Substitutions in an antibody Fv against a glutaredoxin domain-containing protein

The target was a glutaredoxin domain-containing protein from Phaeovulum sp.

Target sequence: MATTKIDIYTRPGCGYCVAAKRLLVQHNLPFKEYDLSIPEHADALHQRAPQARTVPQIFVGALHIGGFDNLNQKLSGRQDKPQ

Starting Fv, numbered sequentially along each chain: VH: QVQLVQSGAEVKKPGSSVKVSCKASGGSITYNRISWVRQAPGQGLEWMGWILHKLGLRNYAQKFQGRVIITADESSNTAYMELNSLKSEDTAVYYCAKELHDPNTFIRTDDDEIKIIWGQGTMVTVSS VL: DIVLTQTPLSLPVSLGDQASISCRSSQSLVDFDGEIYLHWYLQKPGQSPKLLIYKVSNRASGVPDRFSGSGSGTDFTLKISRVEAEDLGVYFCSQEDENDKVTFGAGTKLELK

In silico complex, binder last:
Amino acid sequence: MATTKIDIYTRPGCGYCVAAKRLLVQHNLPFKEYDLSIPEHADALHQRAPQARTVPQIFVGALHIGGFDNLNQKLSGRQDKPQ
Amino acid sequence: QVQLVQSGAEVKKPGSSVKVSCKASGGSITYNRISWVRQAPGQGLEWMGWILHKLGLRNYAQKFQGRVIITADESSNTAYMELNSLKSEDTAVYYCAKELHDPNTFIRTDDDEIKIIWGQGTMVTVSS
Amino acid sequence: DIVLTQTPLSLPVSLGDQASISCRSSQSLVDFDGEIYLHWYLQKPGQSPKLLIYKVSNRASGVPDRFSGSGSGTDFTLKISRVEAEDLGVYFCSQEDENDKVTFGAGTKLELK
Repeated sequence: MATTKIDIYTRPGCGYCVAAKRLLVQHNLPFKEYDLSIPEHADALHQRAPQARTVPQIFVGALHIGGFDNLNQKLSGRQDKPQ
Repeated sequence: QVQLVQSGAEVKKPGSSVKVSCKASGGSITYNRISWVRQAPGQGLEWMGWILHKLGLRNYAQKFQGRVIITADESSNTAYMELNSLKSEDTAVYYCAKELHDPNTFIRTDDDEIKIIWGQGTMVTVSS
Repeated sequence: DIVLTQTPLSLPVSLGDQASISCRSSQSLVDFDGEIYLHWYLQKPGQSPKLLIYKVSNRASGVPDRFSGSGSGTDFTLKISRVEAEDLGVYFCSQEDENDKVTFGAGTKLELK
């Protein structure tokens, strides 16, 4: 059975990272944080999303959601258009 | 205590569609993945897909891609699985299953217990 | 797709026997987080499946300690140290892969001799 696995890659001092974590908490979506100052985590992000150049980066299992704006768009409610 | 209650048994003709409902009580349908799994008579379990409604995410097994539509309705706290273009080999019991998560924790760790509950199953019979 | 091969498909036992069920995957099940999302379910006659063991070796709440899971990489085992009547039924291994797709083994029927 598939489990809900939300991962967020962050750096210290990142305002959008704080905002993204706050948004996840507000929506009761538990997450695991990966601090990119740890080289092992940076290597993992590079493997999962080699084109990503910014923080935060959010995943739901294998699915790359993107950064704060992408997360916020998905959580601001389902509109009439799927995306 | 969360429970999943599914809609009743259905008899369908080939070429038609079926939509099975899965209503949750004691917890929200929207914050965790809801999966659909079927079991043909005397056979094993076959995963069909899942939905994570809050994030608008869906994933389907390749075998069912194009024929299955999994949805959820937050206001009725109900998930749905629709299977189109039914064939006799689609005769099976259809289950919904839900991951449970402790609402008091927001930091997920590798130590977290995985908890899963299942609906009672819905028999769908496809016959001419 | 990842294939899970269960052996045996049928396992006749007497009550009190030890039972051992194998699940072999077509490729490594180690995910990006270093975890292995290999689970075991029991389906008793006329019932929905129930989670027994999650992530290789962790017993779900309420599962007796006579059930144990082990394995690594591609080879996984469920053991029952002393079979009781309520243990009879079909055991399925399952996995969720790095693309969040799920597969099940074909099942192992634990039944009385």

All structures, and all judgments of whether a change strengthened, weakened or maintained binding, were computed rather than measured.

1. The first variant combined heavy-chain F106W with light-chain H39I/E96S. The phenylalanine lay against target V25 and N28, the histidine grazed M1, and the glutamate hydrogen-bonded to T3 and paired with K5. Predicted affinity was lower, so the starting Fv remained the working design. Tryptophan added target P30 and isoleucine met M1 more fully, but serine touched only A2. Losing the glutamate's polar bonds may have outweighed the extra packing.

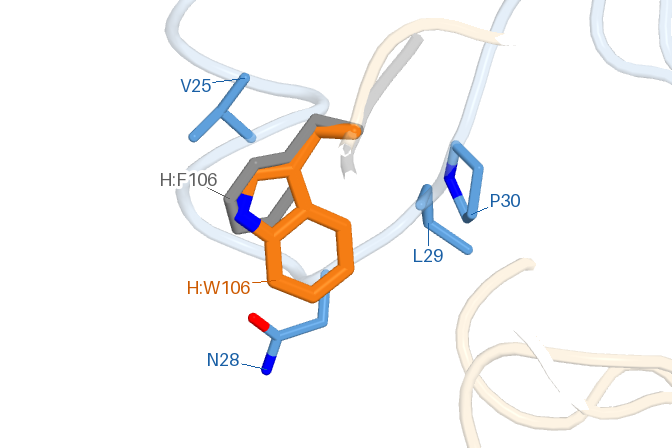
Heavy-chain F106W, with the old side chain gray, the new one orange, and target V25, N28 and P30 blue. Only one of the repeated predictions is pictured each time, with dashes for its possible hydrogen bonds; only those that persist from model to model count as bonds in the text.

2. Heavy-chain L52R/L57Y replaced two CDR-H2 leucines, one brushing target T4 and V60, the other resting on V60 and L63. Computed binding went down sharply. The complex could not be modelled reliably; larger, more polar residues perhaps fitted poorly against these nonpolar strand residues.

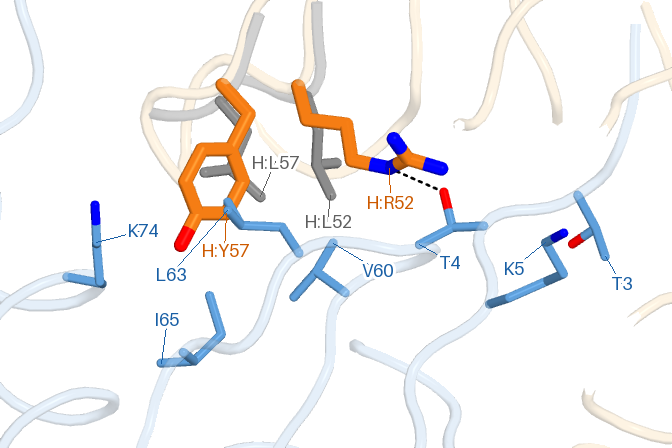
Heavy-chain L52R/L57Y beside target T4, V60 and L63.

3. Heavy-chain S35P/F106Y and light-chain N99K altered, respectively, contacts with target M1, contacts with V25 and N28, and a faint touch on A62. The set was predicted to be neutral and was not kept. Proline reached target A2 and tyrosine hydrogen-bonded to N28, but packing lost elsewhere on M1 and A2 may have cancelled these gains.

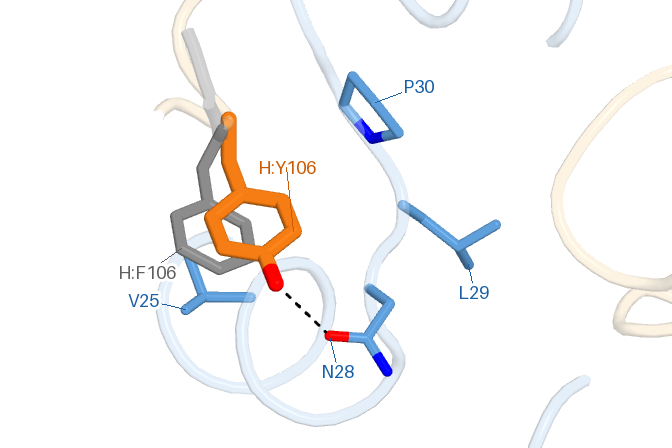
Heavy-chain F106Y beside target V25, N28 and P30.

4. Heavy-chain W50M/E99S exchanged a tryptophan touching target A2 and a glutamate hydrogen-bonded to the backbone and side chain of T4. The variant underperformed in silico. No dependable structure emerged, though serine was plausibly too short to keep the glutamate's bonds.

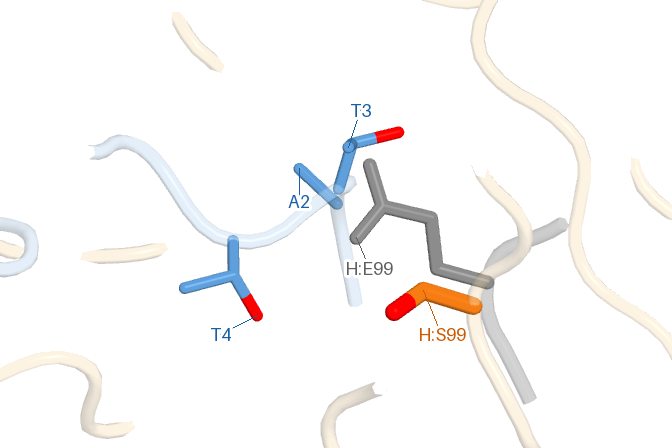
Heavy-chain E99S near target A2, T3 and T4.

5. Heavy-chain L52T/H53E/E99Q changed the same glutamate, along with the leucine skimming target T4 and V60 and a histidine just reaching R78. Computed binding fell. Glutamine touched target T3 but made neither bond to T4, while threonine grazed T4 and the new glutamate found no stable partner. Since glutamine matches glutamate in length, the carboxylate at heavy-chain 99 may itself have mattered.

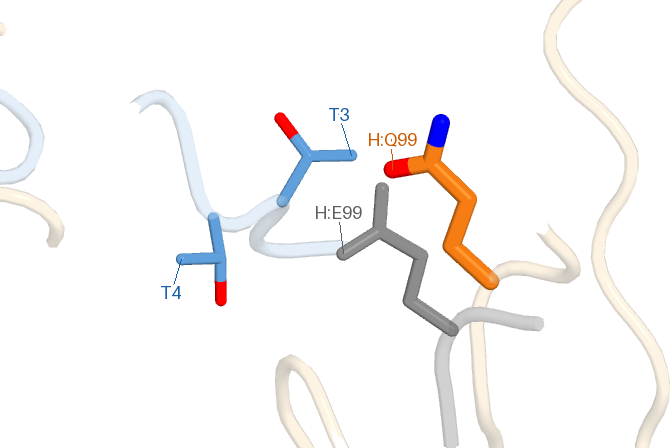
Heavy-chain E99Q near target T3 and T4.

6. Heavy-chain L55F, at a leucine against target L29 and L75, came with light-chain E98S, at the fringe of target A62. Predicted affinity was about the same, and neither substitution was retained. Phenylalanine additionally reached target I6, V60 and K74, but light-chain E96 lost some of its hold on target T3, possibly offsetting the broader packing.

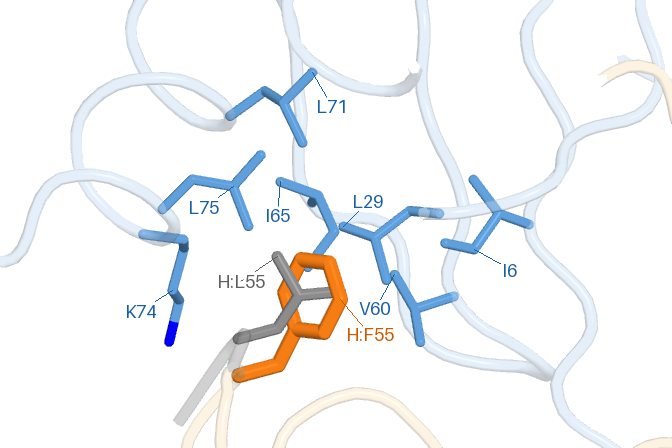
Heavy-chain L55F among target I6, L29, V60, K74 and L75.

7. Light-chain F32T/D100T replaced a phenylalanine on target R48 and an aspartate that paired with K5 and hydrogen-bonded to the A62 backbone. The pair was predicted to be strongly deleterious. The binding geometry was uncertain, but small, uncharged threonines may have been poor substitutes at either site.

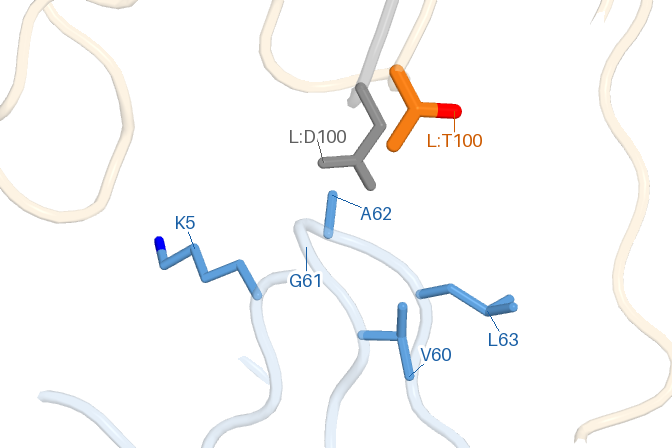
Light-chain D100T near target K5, G61 and A62.

8. Heavy-chain S35V/L55Y changed the serine beside target M1 and the leucine against L29 and L75. Predicted affinity dropped. No trustworthy model resulted. As phenylalanine had been tolerated at heavy-chain 55, burying tyrosine's hydroxyl was one possible cost, and crowding of target M1 by valine another.

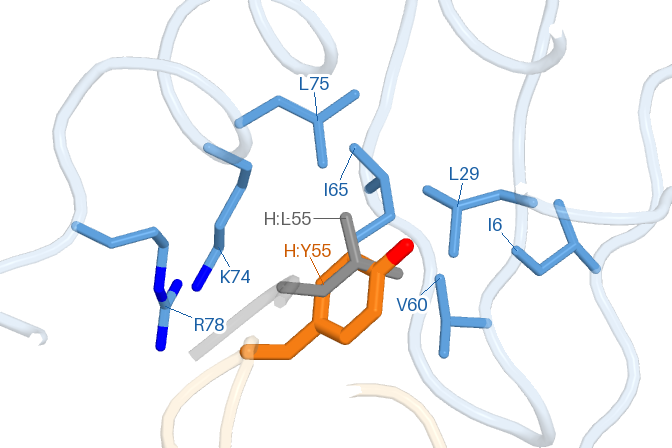
Heavy-chain L55Y among target L29, V60 and L75.

9. Heavy-chain E99H and light-chain N99R/D100N replaced the glutamate bonded to target T4, the asparagine near A62 and the aspartate paired with K5. The variant underperformed badly in silico. Its contacts could not be established, but removing two acids and adding an arginine probably suited the surroundings of target K5 poorly.

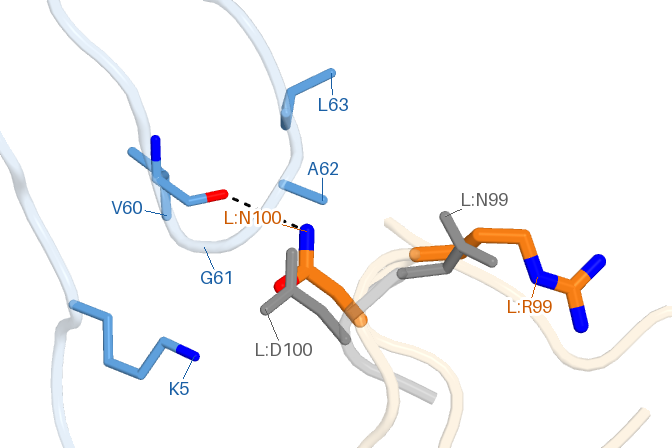
Light-chain N99R/D100N near target K5, G61 and A62.

10. Heavy-chain Y31L/F106I exchanged two aromatic rings, one on target H27 and N28 and one on V25 and N28, while light-chain D100W replaced the aspartate beside target K5, G61 and A62. Computed binding fell steeply. With no reliable placement of the Fv, the cause remained open, though tryptophan may have been too bulky beside the target's G61–A62 loop.

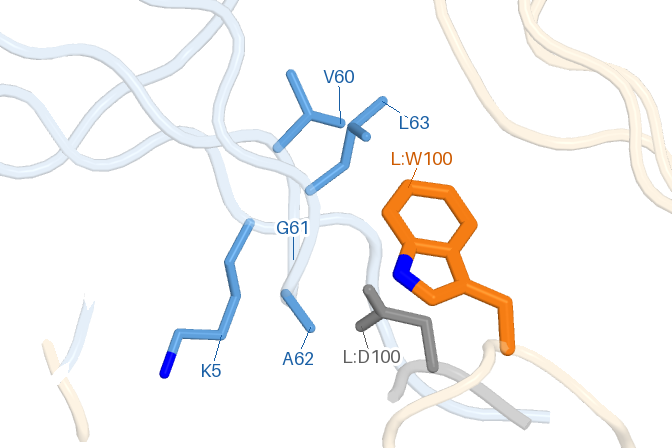
Light-chain D100W near target K5, G61 and A62.

11. Heavy-chain K54M/L55Q altered a lysine touching target H27 and L75 and the leucine touching L29 and L75. Predicted affinity was much lower. The model was inconclusive, but a polar amide among the target's leucines was a plausible liability, as was loss of the lysine's charge.

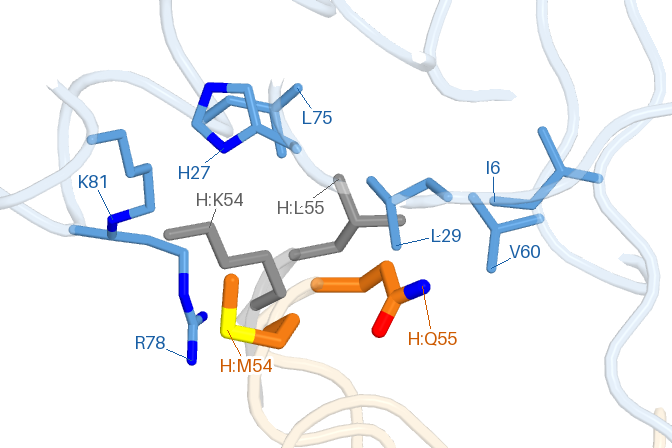
Heavy-chain K54M/L55Q beside target H27, L29 and L75.

12. Heavy-chain Y31N/R33L changed CDR-H1, where tyrosine lay on target H27 and N28, and arginine contacted A2 and T3 and hydrogen-bonded to the T3 backbone. Computed binding went up greatly, and this became the working design. Asparagine bonded to the target N28 backbone. Leucine covered target A2, T3 and T4, keeping a main-chain bond to T4, and light-chain S94 gained a bond to the target M1 backbone. A compact nonpolar residue may have seated the target's N-terminus better than arginine, although neither substitution was tested alone.

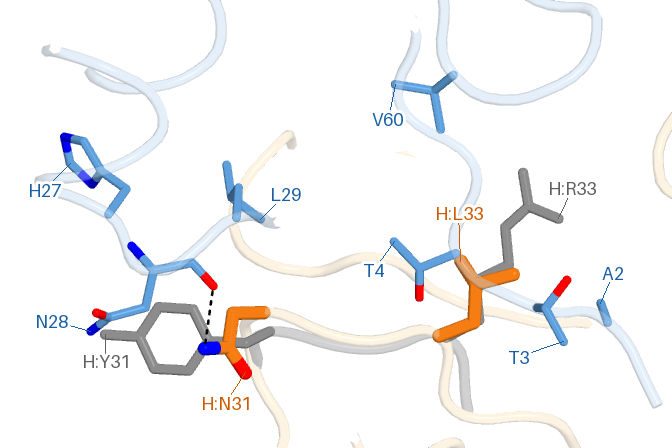
Heavy-chain Y31N/R33L with target A2, T3, T4 and N28.

13. Heavy-chain F106Y/I107V/R108I altered the CDR-H3 stretch running along target V25, N28 and P30 to K32. The arginine also touched target K5, bonded to the I6 backbone and paired with D7. The variant was inferior to the new working design in silico. Backbone bonds to target F31 survived and tyrosine bonded to N28, but isoleucine lacked arginine's links to K5, I6 and D7, the likeliest cost.

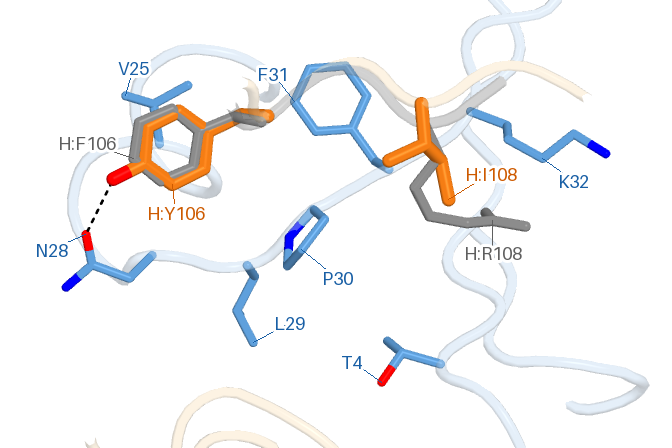
Heavy-chain F106Y/R108I along target N28, P30, F31 and K32.

14. Heavy-chain F106Y, at target V25 and N28, was next combined with light-chain E98N/D100L. The glutamate scarcely reached target A62; the aspartate contacted G61 and bonded to the A62 backbone, but no longer paired with K5. Predicted affinity was higher, and all three substitutions entered the working design. Tyrosine bonded to target N28, asparagine made a backbone-to-backbone bond with A62, and leucine settled against K5, V60 and G61. Because the tyrosine had also appeared in variants 3 and 13 without a net gain, the light-chain pair probably contributed, adding nonpolar contact while preserving a bond to target A62.

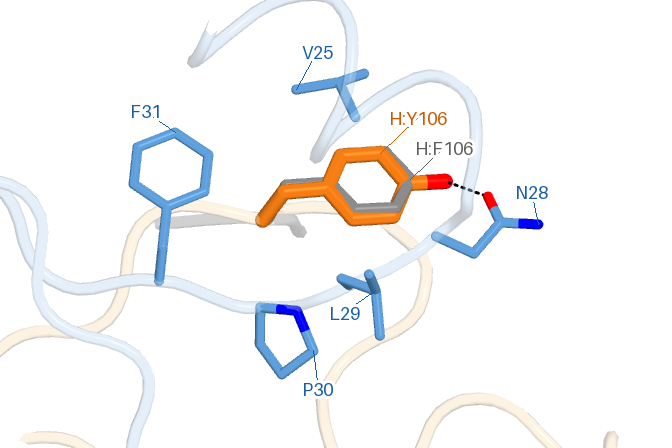
Heavy-chain F106Y with target V25, N28 and F31.

15. Heavy-chain L55Y/I114T replaced the leucine on target L29 and L75 and an isoleucine on T3. The combination was predicted to be highly deleterious. As in variant 8, no dependable complex was obtained. Both substitutions put hydroxyls where hydrocarbon had packed, and either could have been responsible.

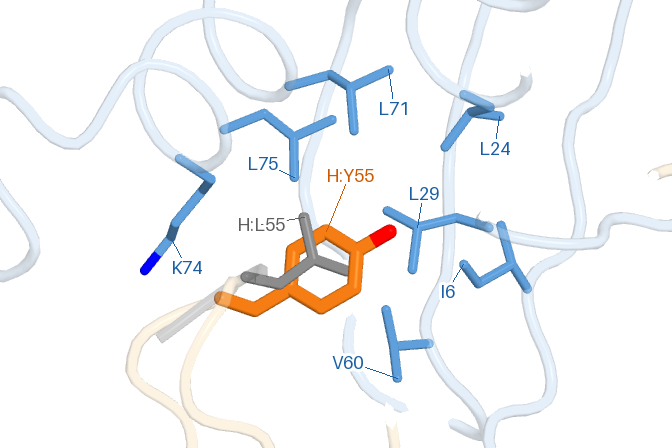
Heavy-chain L55Y among target I6, L29, V60 and L75.

16. Heavy-chain Y106R and light-chain E96K/L100V changed the tyrosine bonded to target N28, the glutamate bonded to T3, and the leucine on K5, V60 and G61. Computed binding went far down. Arginine lost target N28, lysine bonded to T3 only through that residue's backbone, and valine touched G61 and L63. Light-chain D31 also lost its salt bridge to target K5, suggesting that added positive charge disturbed this region.

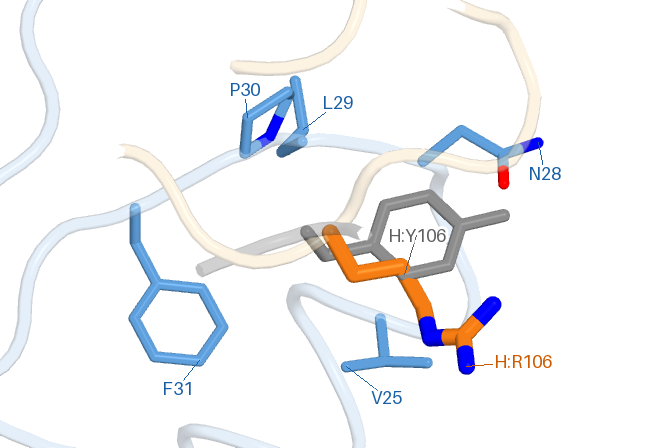
Heavy-chain Y106R with target V25, N28 and F31.

17. Light-chain F32L/D33G replaced the ring on target R48 and an aspartate in marginal contact with K32 and Y34. Predicted affinity was essentially unchanged, and the working design stood. Leucine still met target R48 and glycine made no lasting contact, so an aromatic ring appeared unnecessary here.

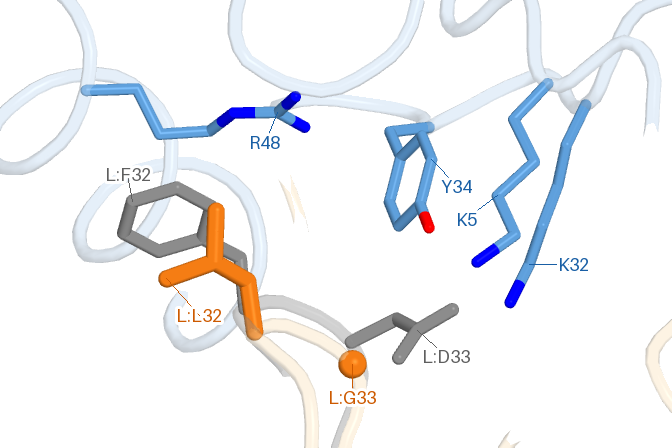
Light-chain F32L/D33G near target K32, Y34 and R48.

18. Heavy-chain N32G, at an asparagine hydrogen-bonded to target T4, accompanied light-chain Y37F, at a tyrosine against target K5. The variant outperformed the working design in silico and replaced it. Glycine only grazed target T4 and L29, and phenylalanine stayed on K5, so the direct contacts did not explain the gain. Neighbouring loops may have adjusted: heavy-chain K54 bonded to the target H27 backbone and light-chain D33 paired with target K32, although heavy-chain N31 and E99 lost bonds to target N28 and the T4 side chain, respectively.

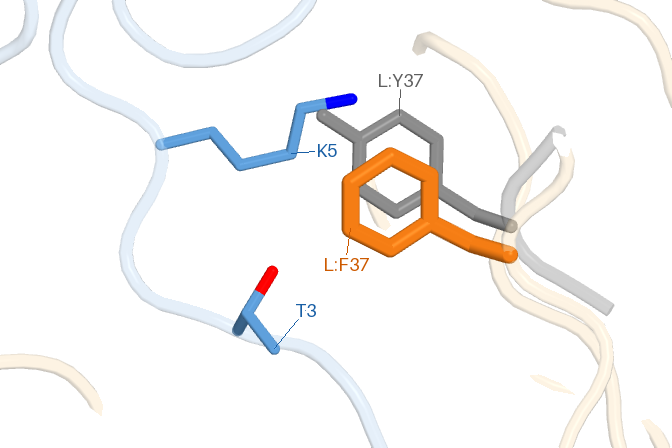
Light-chain Y37F beside target T3 and K5.

The best design overall was variant 18, which carried heavy-chain Y31N/N32G/R33L/F106Y and light-chain Y37F/E98N/D100L. Its predicted affinity was far higher than that of the starting Fv, and its interface was modelled with confidence.

Final sequence: VH: QVQLVQSGAEVKKPGSSVKVSCKASGGSITNGLISWVRQAPGQGLEWMGWILHKLGLRNYAQKFQGRVIITADESSNTAYMELNSLKSEDTAVYYCAKELHDPNTYIRTDDDEIKIIWGQGTMVTVSS VL: DIVLTQTPLSLPVSLGDQASISCRSSQSLVDFDGEIFLHWYLQKPGQSPKLLIYKVSNRASGVPDRFSGSGSGTDFTLKISRVEAEDLGVYFCSQEDNNLKVTFGAGTKLELK

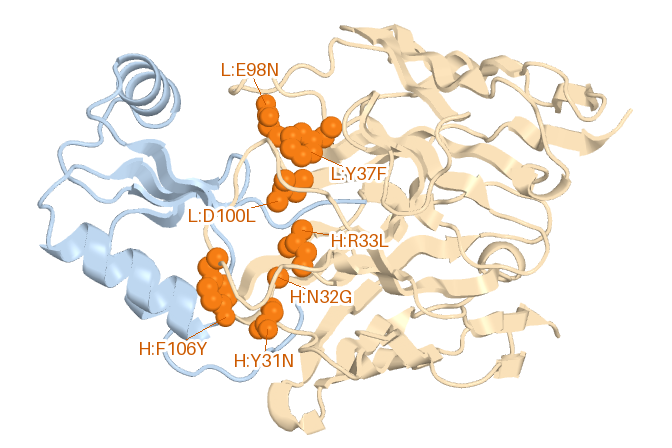
The whole final complex, with the target pale blue, the binder pale orange, and side chains that differ from the start as orange spheres.

Because substitutions always came in groups, preferences at single positions remained inferences. The predictions favored a binder that enclosed the target's N-terminus, with heavy-chain S35, I116 and W118 around target M1 and a leucine at heavy-chain 33 along target A2 to T4. Glutamates at heavy-chain 99 and light-chain 96 hydrogen-bonded to this segment, and every variant replacing either fared worse. Target K5 was best met by an acid, light-chain D31, together with nonpolar light-chain F37 and L100, while light-chain N98 paired with the target A62 backbone.

Elsewhere, the predictions favored tyrosine at heavy-chain 106 and arginine at 108, both bonded through their backbones to target F31, and acids at heavy-chain 110 and light-chain 33 facing target K32. The target's L29, V60, L63 and L75 called for nonpolar residues at heavy-chain 52, 55 and 57. The changes to avoid, by these predictions, were polar groups against that patch, loss of the two glutamates, and small polar or very bulky residues at light-chain 100.